# Reshaping an antibody interface against kinesin light chain

The starting design was an antibody Fv set against helices and connecting loops of kinesin light chain from Bdelloidea.

The target sequence, possibly one domain of the protein: MGDYSKALEFYEKAHKIREKALPSNHPDLAQSYNNIGAVYDNMGDYSKALEFYEKSLKIRGKALPPNHPDLAGSYNNIGTTYFGKGDYSKALSFLEKALSIWQKSLPPNHPNIKTVTNSIDYVKKKM

The starting Fv: VH: QVQLVQSGAEVKKPGASVKVSCKASGYTFTDGQLHWVRQAPGQGLEWMGWIRPDDGETNFAQIFQGRVTLTRDTSISTAYMDLNRLKSDDTAVYYCARLQPKMMNMVVKEKFVWGAGTTVTVSS VL: DIQMTQSPSSLSASVGDRVTITCQASQDISDLVNWYQQQPGKAPKLLIYDADNLQTGVPSRFSGSGSGTDFTFTISSLQPEDIGTYYCQQSGKIYTFGGGTKLEIK

Modelled complex:
């Protein structure tokens, strides 16, 4: 149980260093926020995960073109976080955004497209 | 550790109301849903409804609509179930139960963590 | 609301028997059905989720099947520790339970 707490301390410390060293729109900073979000996601703290995923999305939204697959990755992460929060309407909305982008940016048989399609299908059953 | 601590036993007369509390700890209260389930003596489980503490959204079993109100106070991580116009067949143990679904690479898990229950006795 | 009709309401079987319990939903609920075991004085224990998925740590003698409106729960070879009451539950937007099946060992 301490493994996530130690990982979180490490990622947060590394993030503070990057924050001081990098421009506010640098992709490494967005990735750093995403990594912290993923740790909270694995811990089951979806409110905290969402906070950090949204910080990552804010940077990626400014720095990347609208169809960039990393942008879809952010939408997918936010969607699965809303599912964990029990908000199925918001989960569906963000997962569909991710699918839309990945269909335009990835090969048709990419695993991400299959995974997010199955996630969307499941969320629709809950509604 | 996830814990749900419920208020103590209640004795009520027909026509009265009851308010049962459920204080949560060990997780972020605004994550997931809090469900209310009752079980009358010797009877089966009866789902009453859920509340999503993040925004207060609720959903109820039809037989309880108009009689049950679900609320929460996020500042003290506590959910409440109010049942009005009590009848003798409302005598039951009332449980709160937390549901946090998890979606990980197409794997979805739904598991309740249950409170210990609150006995409500309705007698004339 | 979508109703869950569970049958039988009780049954008695011998160790080693195959036990079958059914649930019928009044409307299509896809595969969103859970099966629980409840022993006296205890919280319900999840056995099967989404109609046919075995919960981690649950013995393989337990299984579920079905989709749409008709669902079946099976114990392939009844063991003494399987005594209790079994419930189906829809798990979509609402979470209503079937009426339960009290299982006794002869």
């Amino acid at each position: 149980m301490g493994d996530y707490s130690k990982a979180l301390e490490f990622y947060e410390k590394a993030h503070k260093i990057r924050e001081k060293a990098l421009p506010s729109n640098h992709p490494d900073l967005a990735q750093s926020y995403n990594n912290i979000g993923a740790v909270y996601d694995n811990m089951g703290d979806y409110s905290k995960a969402l906070e950090f995923y949204e910080k990552s999305l804010k940077i990626r939204g400014k720095a990347l073109p609208p169809n960039h697959p990393d942008l879809a990755g952010s939408y997918n992460n936010i969607g699965t976080t809303y599912f964990g929060k029990g908000d199925y309407s918001k989960a569906l909305s963000f997962l569909e955004k991710a699918l839309s982008i990945w269909q335009k940016s990835l090969p048709p048989n990419h695993p991400n497209i299959k995974t997010v399609t199955n996630s969307i299908d499941y969320v629709k059953k809950k509604m | 550790q996830v814990q749900l601590v419920q208020s103590g036993a209640e004795v009520k007369k027909p026509g009265a109301s009851v308010k049962v509390s459920c204080k949560a700890s060990g997780y972020t209260f605004t994550d997931g849903q809090l469900h209310w389930v009752r079980q009358a003596p010797g009877q089966g489980l009866e789902w009453m409804g859920w509340i999503r503490p993040d925004d207060g959204e609720t959903n109820f079993a039809q037989i309880f609509q108009g009689r049950v109100t679900l609320t929460r106070d996020t500042s003290i991580s506590t959910a409440y179930m109010d049942l009005n116009r009590l009848k003798s067949d409302d005598t039951a143990v009332y449980y709160c139960a937390r549901l946090q679904p998890k979606m990980m690479n197409m794997v979805v898990k739904e598991k309740f963590v249950w409170g210990a229950g609150t006995t409500v006795t309705v007698s004339s | 609301d979508i109703q869950m009709t569970q049958s039988p309401s009780s049954l008695s079987a011998s160790v080693g028997d195959r036990v079958t319990i059914t649930c019928q939903a009044s409307q299509d609920i896809s595969d969103l059905v859970n099966w629980y075991q409840q022993q006296p004085g205890k919280a319900p224990k999840l056995l099967i989720y989404d109609a046919d998925n075995l919960q981690t740590g649950v013995p393989s003698r337990f299984s579920g099947s079905g989709s749409g409106t008709d669902f079946t729960f099976t114990i392939s070879s009844l063991q003494p520790e399987d005594i209790g009451t079994y419930y189906c539950q829809q798990s979509g937007k609402i979470y209503t339970f079937g009426g339960g099946t009290k299982l006794e060992i002869k």

HC and LC mark the antibody's heavy and light chains, and residues without either label belong to the target. Numbering is sequential along each chain, not by an antibody scheme. All structures and binding outcomes here were predicted in silico, not measured.

The first two HC binding loops lay against D45 to S47 and K85 to D87. The third spread over F83, Y88 and the helix carrying Y122, while the LC met Y122, K125 and K126. Each variant was made from the best design so far, the incumbent, and compared with it.

## 1. HC 31 and LC 91

D to S at HC position 31 came with S to G at LC position 91. The aspartate had bonded to Y46, S47 and K85, and the serine's backbone to K126. In the prediction, the pair seemed to hurt binding. LC G91 kept its bond, but HC S31 merely rested against Y46, suggesting that the aspartate's polar network was missed.

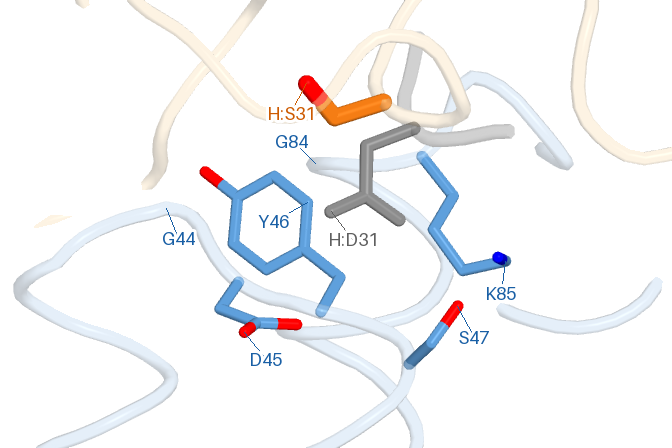
D to S at HC 31 near Y46, S47 and K85, with the old side chain gray, the new one orange and target residues blue. Throughout, dashed lines are the polar contacts of just the one model drawn; the text goes by what most predictions agree on, which may be fewer bonds.

## 2. LC 30

S to D at LC position 30 altered a residue lying against K125. The replacement was predicted to be neutral for binding. The aspartate touched K125 too, but formed no salt bridge despite its opposite charge.

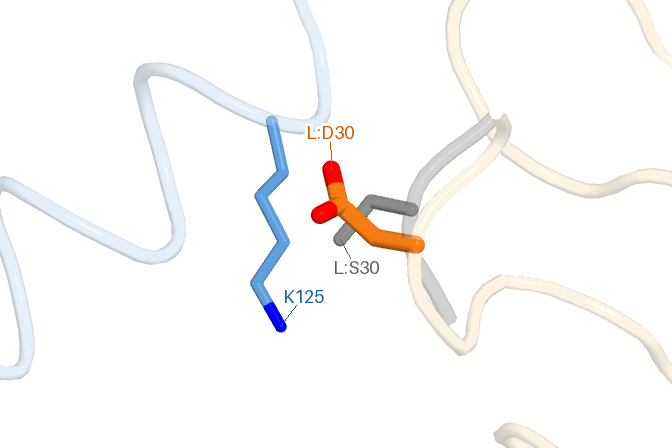
S to D at LC 30, beside K125.

## 3. HC 28, LC 31 and LC 32

This variant combined T to I at HC position 28, D to N at LC position 31 and L to N at LC position 32. The originals had, respectively, hydrogen-bonded to D45, paired with K125, and covered Y122 and K125. The computed effect on binding was strongly negative. No reliable placement emerged, so contacts could not apportion the loss.

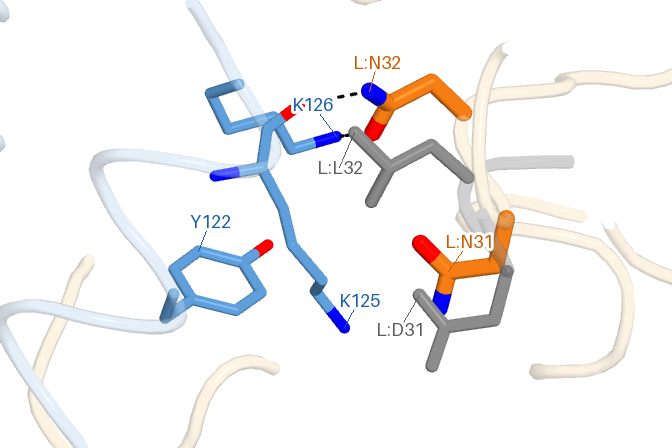
L to N at LC 32 and D to N at LC 31, with Y122, K125 and K126.

## 4. HC 110

E to D at HC position 110 shortened a side chain salt-bridged to K126. Predicted binding was flat against the incumbent. The aspartate held no steady contact, so the bridge appeared dispensable.

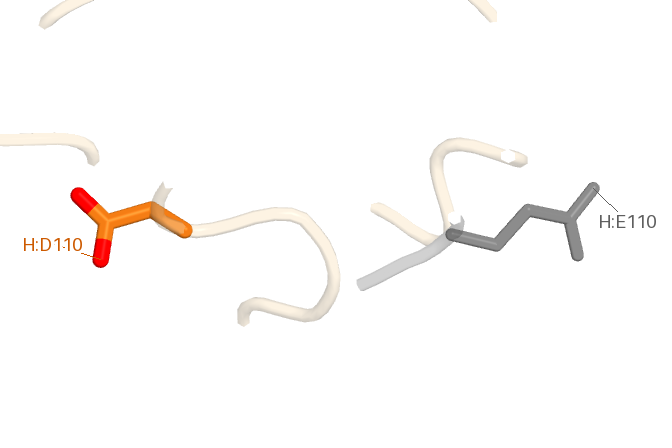
E to D at HC 110, with the old binder overlaid on the new pose and no target residue near enough to draw.

## 5. LC 32

L to R at LC position 32 replaced the leucine covering Y122 and K125. This seemed to hurt modelled binding. Arginine kept both contacts and added a hydrogen bond to Y122, so contacts did not explain the decline; positive charge beside K125 may have been costly.

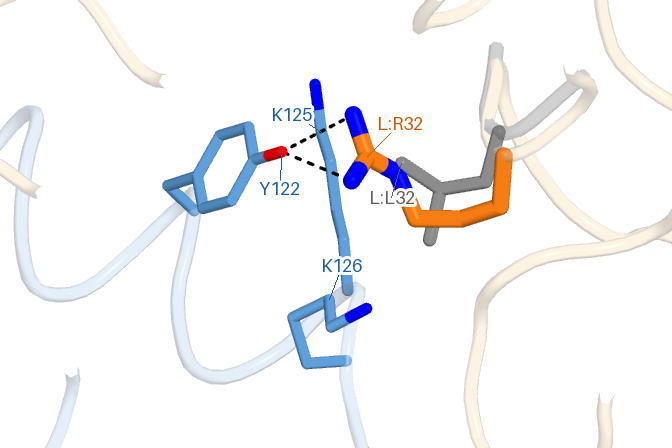
L to R at LC 32, with Y122, K125 and K126.

## 6. HC 32 and LC 31

G to L at HC position 32 accompanied D to M at LC position 31. The glycine had bonded backbone to backbone with K85, and the aspartate had paired with K125. The combination was unfavorable for predicted binding. Leucine leaned on Y46, methionine found no lasting partner, and the pose shifted, losing bonds to G44, D45 and S47. Either replacement could have been responsible.

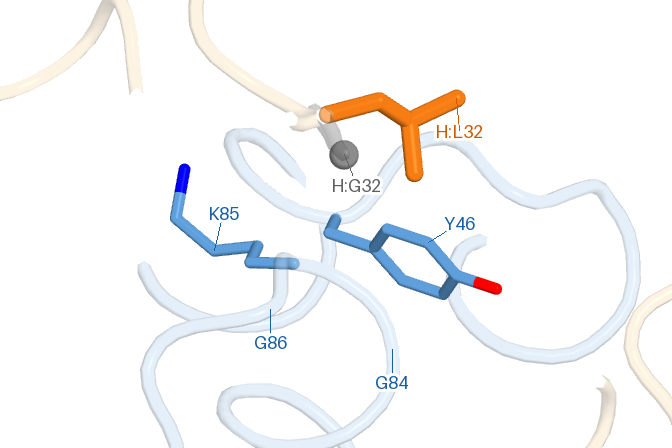
G to L at HC 32, with Y46 and K85.

## 7. HC 32, LC 31 and LC 95

G to V at HC position 32, D to H at LC position 31 and Y to S at LC position 95 changed residues bonded to K85, K125 and K126, respectively. The effect on predicted binding was sharply negative. The complex could not be modelled with confidence, leaving the cause unresolved.

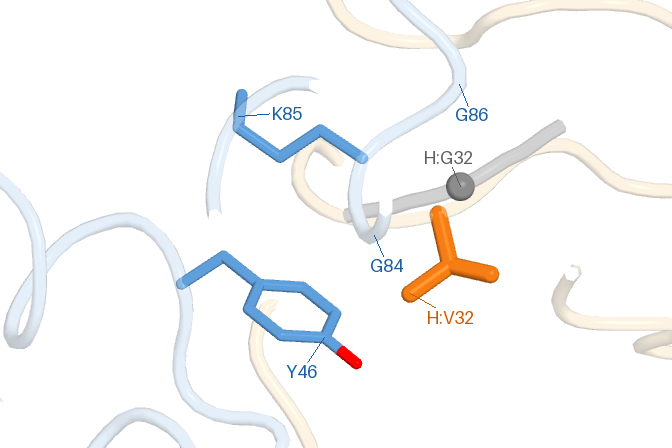
G to V at HC 32, with Y46 and K85.

## 8. HC 101

P to E at HC position 101 replaced a proline resting on F83 and Y88. Predicted binding rose, and this variant became the incumbent. Glutamate stayed against F83, hydrogen-bonded to Y88 and paired with K126, while its backbone bonded to Y46. HC K102 also reached the D41 backbone. The gain may have reflected new side-chain bonds, a backbone freed from proline's ring, or both.

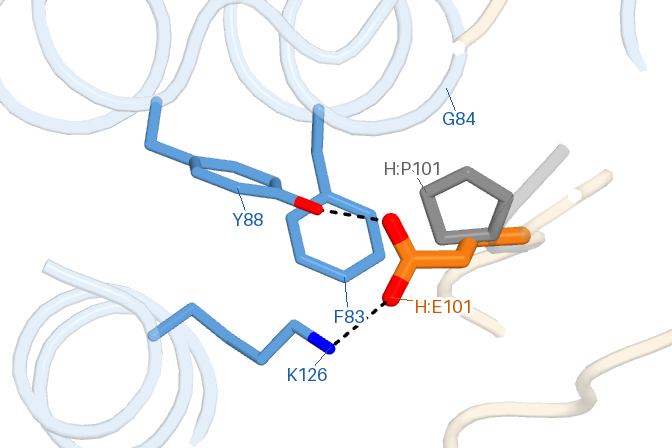
P to E at HC 101, with F83, Y88 and K126.

## 9. HC 52, HC 101 and LC 30

R to Q at HC position 52 and S to T at LC position 30 joined E to L at HC position 101. Arginine had contacted G86 and D87, serine K125, and glutamate Y46, F83, Y88 and K126. Computationally, the set seemed binding-neutral. HC Q52 still bonded to G86, and LC T30 touched K125. HC L101 lay against F83 and Y88 and kept the backbone bond to Y46, hinting that charge was inessential there.

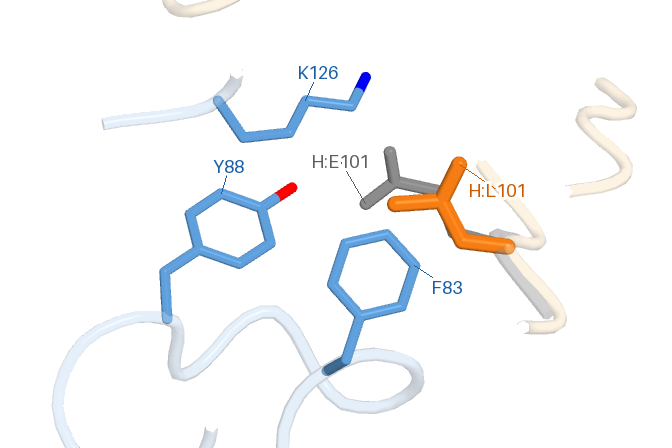
E to L at HC 101, with F83, Y88 and K126.

## 10. HC 101 and LC 91

E to P at HC position 101 came with S to T at LC position 91. Both outgoing residues had bonded to K126, the glutamate also to Y46 and Y88. The pair was predicted to be unfavorable for binding. Threonine preserved its backbone bond, whereas proline offered only packing against F83 and Y88, making the reversion the likelier cause.

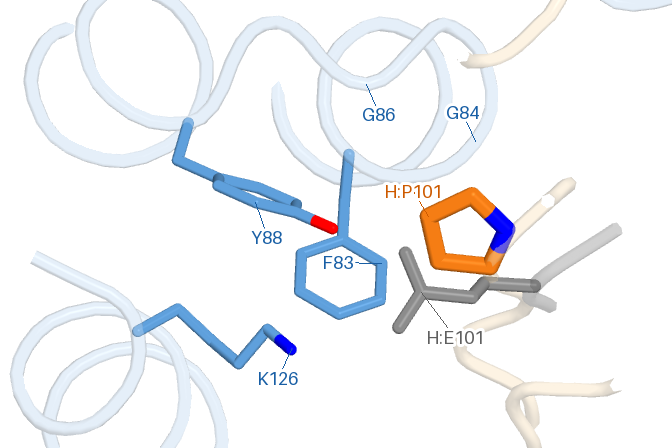
E to P at HC 101, with F83, Y88 and K126.

## 11. HC 32

G to M at HC position 32 changed only the glycine bonded to the K85 backbone. The modelled effect on binding was strongly negative. Methionine settled against Y46, the pose moved, and the bonds from HC T30 to S47 and HC E101 to Y46 disappeared. Accommodating this side chain probably pulled its neighbors out of register.

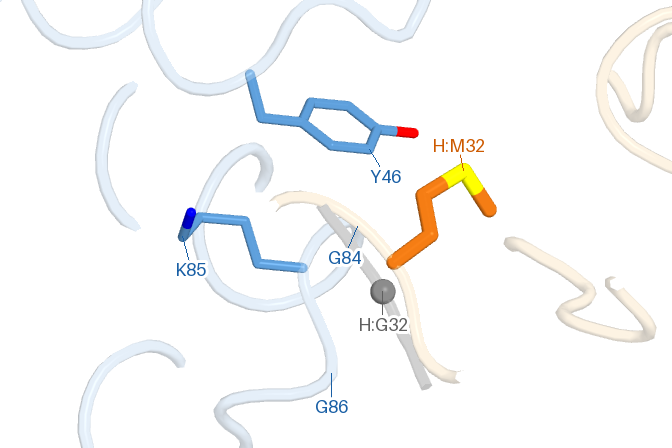
G to M at HC 32, with Y46 and K85.

## 12. HC 33 and HC 101

Q to L at HC position 33 accompanied E to Q at HC position 101. Both old residues had hydrogen-bonded to Y88, and the glutamate had also engaged Y46, F83 and K126. Computed binding went up, and both replacements were carried forward. HC L33 covered G86, while HC Q101 lost the salt bridge but bonded to the F83 backbone. An amide can donate the hydrogen bond a carboxylate cannot, which may have helped, although neither replacement was tested alone.

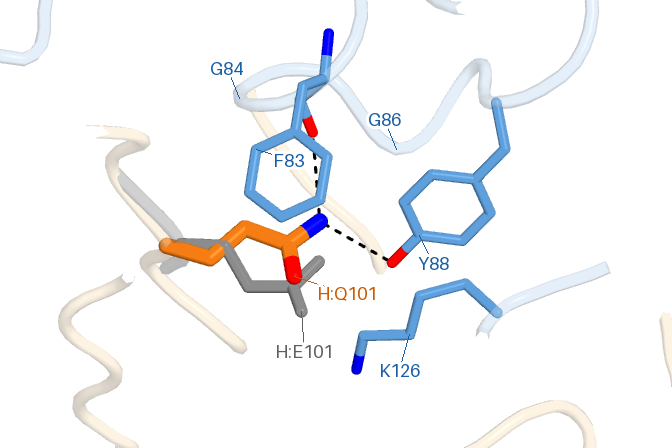
E to Q at HC 101, with F83, Y88 and K126.

## 13. HC 31, HC 103 and HC 106

The HC received D to N at position 31, M to L at position 103 and M to G at position 106. The aspartate had held Y46, S47 and K85; HC M103 had touched T80, F83, S119 and Y122, and HC M106 K114, T115 and N118. Together, the replacements seemed to hurt predicted binding. Asparagine bonded to G44 but lost S47 and K85, leucine lost Y122, and glycine only grazed the helix. Both polar and packing losses plausibly contributed.

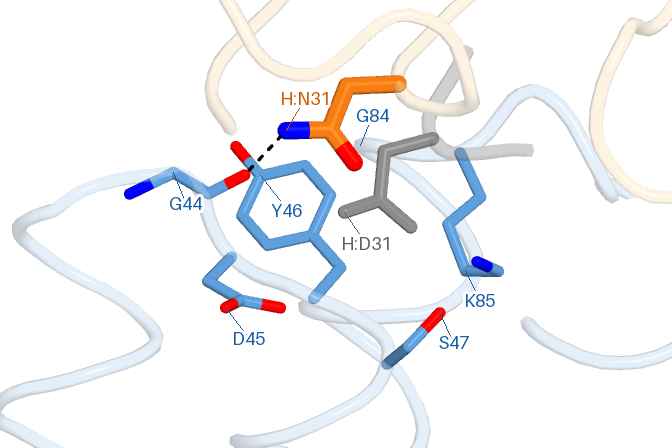
D to N at HC 31, with G44, Y46, S47 and K85.

## 14. HC 32 and HC 107

G to T at HC position 32 came with V to N at HC position 107. The glycine by now only brushed G84 and K85, and the valine N118. The pair was unfavorable for computed binding. Threonine remained marginal and asparagine bonded to N42, but bonds elsewhere to D45, Y46 and S47 vanished, perhaps outweighing that gain.

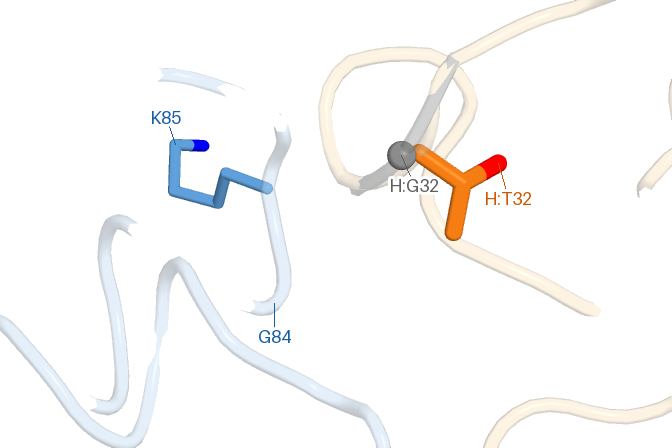
G to T at HC 32, with G84 and K85.

## 15. HC 31 and HC 106

D to I at HC position 31 replaced the partner of Y46, S47 and K85, and M to W at HC position 106 that of K114, T115 and N118. The predicted effect on binding was heavily negative. Isoleucine touched Y46 and K85 without polar bonds, neighboring threonines lost theirs, and tryptophan missed K114. The broken polar network again seemed a likely contributor.

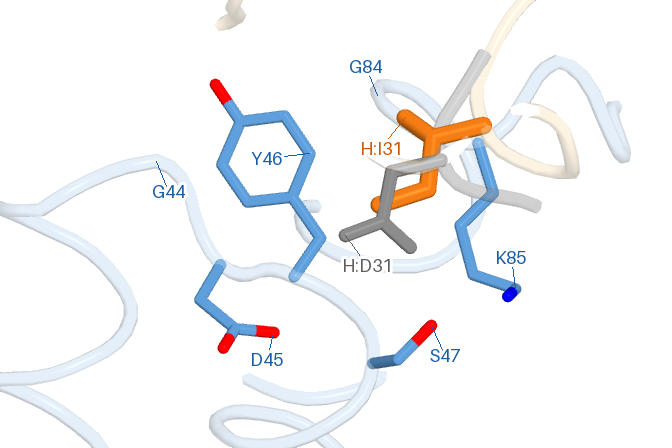
D to I at HC 31, with Y46, S47 and K85.

## 16. HC 105

N to L at HC position 105 changed a residue that scarcely reached T115. Predicted binding fell relative to the incumbent. Leucine only skimmed T115 and S119, while HC Q101 lost its bond to F83 and its packing against Y88, suggesting an indirect cost through the loop's shape.

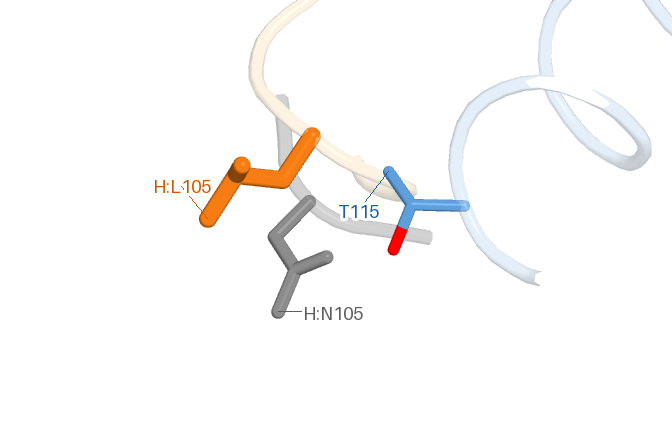
N to L at HC 105, beside T115.

## 17. HC 32, HC 105 and HC 110

The HC received G to Y at position 32, N to L at position 105 and E to I at position 110. Glycine had brushed G84 and K85, and asparagine T115; glutamate had bonded to Y122 and K126. The trio seemed to help predicted binding and was kept. Tyrosine lay against G44 and Y46 and hydrogen-bonded to the G44 backbone, while leucine and isoleucine made only glancing contact. That bond may have set tyrosine apart from earlier replacements at HC 32, but its surroundings differed and its contribution was not isolated.

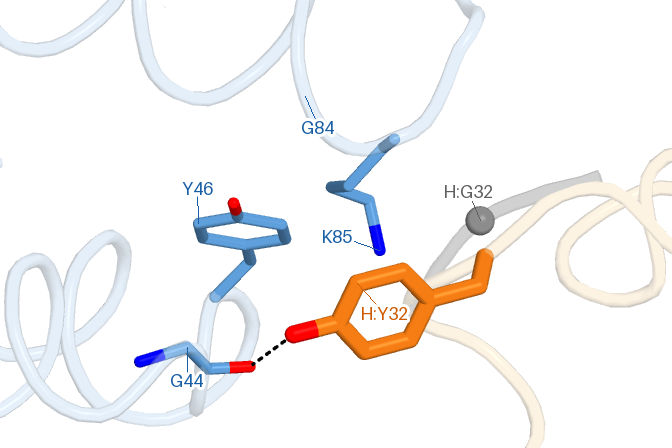
G to Y at HC 32, with G44, Y46 and K85.

## What the predictions favored

Variant 17 was the best overall, with a confidently modelled interface and far better predicted binding than the start. It carried HC Y32, HC L33, HC Q101, HC L105 and HC I110.

Its sequence: VH: QVQLVQSGAEVKKPGASVKVSCKASGYTFTDYLLHWVRQAPGQGLEWMGWIRPDDGETNFAQIFQGRVTLTRDTSISTAYMDLNRLKSDDTAVYYCARLQQKMMLMVVKIKFVWGAGTTVTVSS VL: DIQMTQSPSSLSASVGDRVTITCQASQDISDLVNWYQQQPGKAPKLLIYDADNLQTGVPSRFSGSGSGTDFTFTISSLQPEDIGTYYCQQSGKIYTFGGGTKLEIK

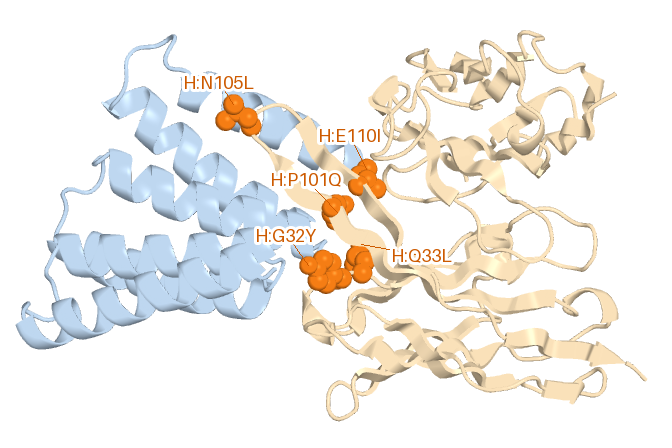
The final complex, with the target pale blue, the binder pale orange and side chains differing from the start as orange spheres.

Around Y46, S47 and K85, the predictions favored aspartate at HC 31, supplying both hydrogen bonds and charge. Beside it they favored, in combination with other replacements, a hydrogen-bonding aromatic at HC 32, leucine at HC 33 and an amide at HC 101 facing F83 and Y88. Hydrophobic HC M103, HC M106 and HC V108 covered F83 and the helix from K114 to Y122, though their individual worth went untested. Near K125, the preferred designs kept an acid at LC 31 and leucine at LC 32, whereas LC 30 and HC 110 tolerated change.

The predictions argued against proline at HC 101, arginine at LC 32, methionine at HC 32 and leucine introduced alone at HC 105. Less directly, they discouraged leucine, valine or threonine at HC 32, and giving up the aspartate at position 31 of either antibody chain.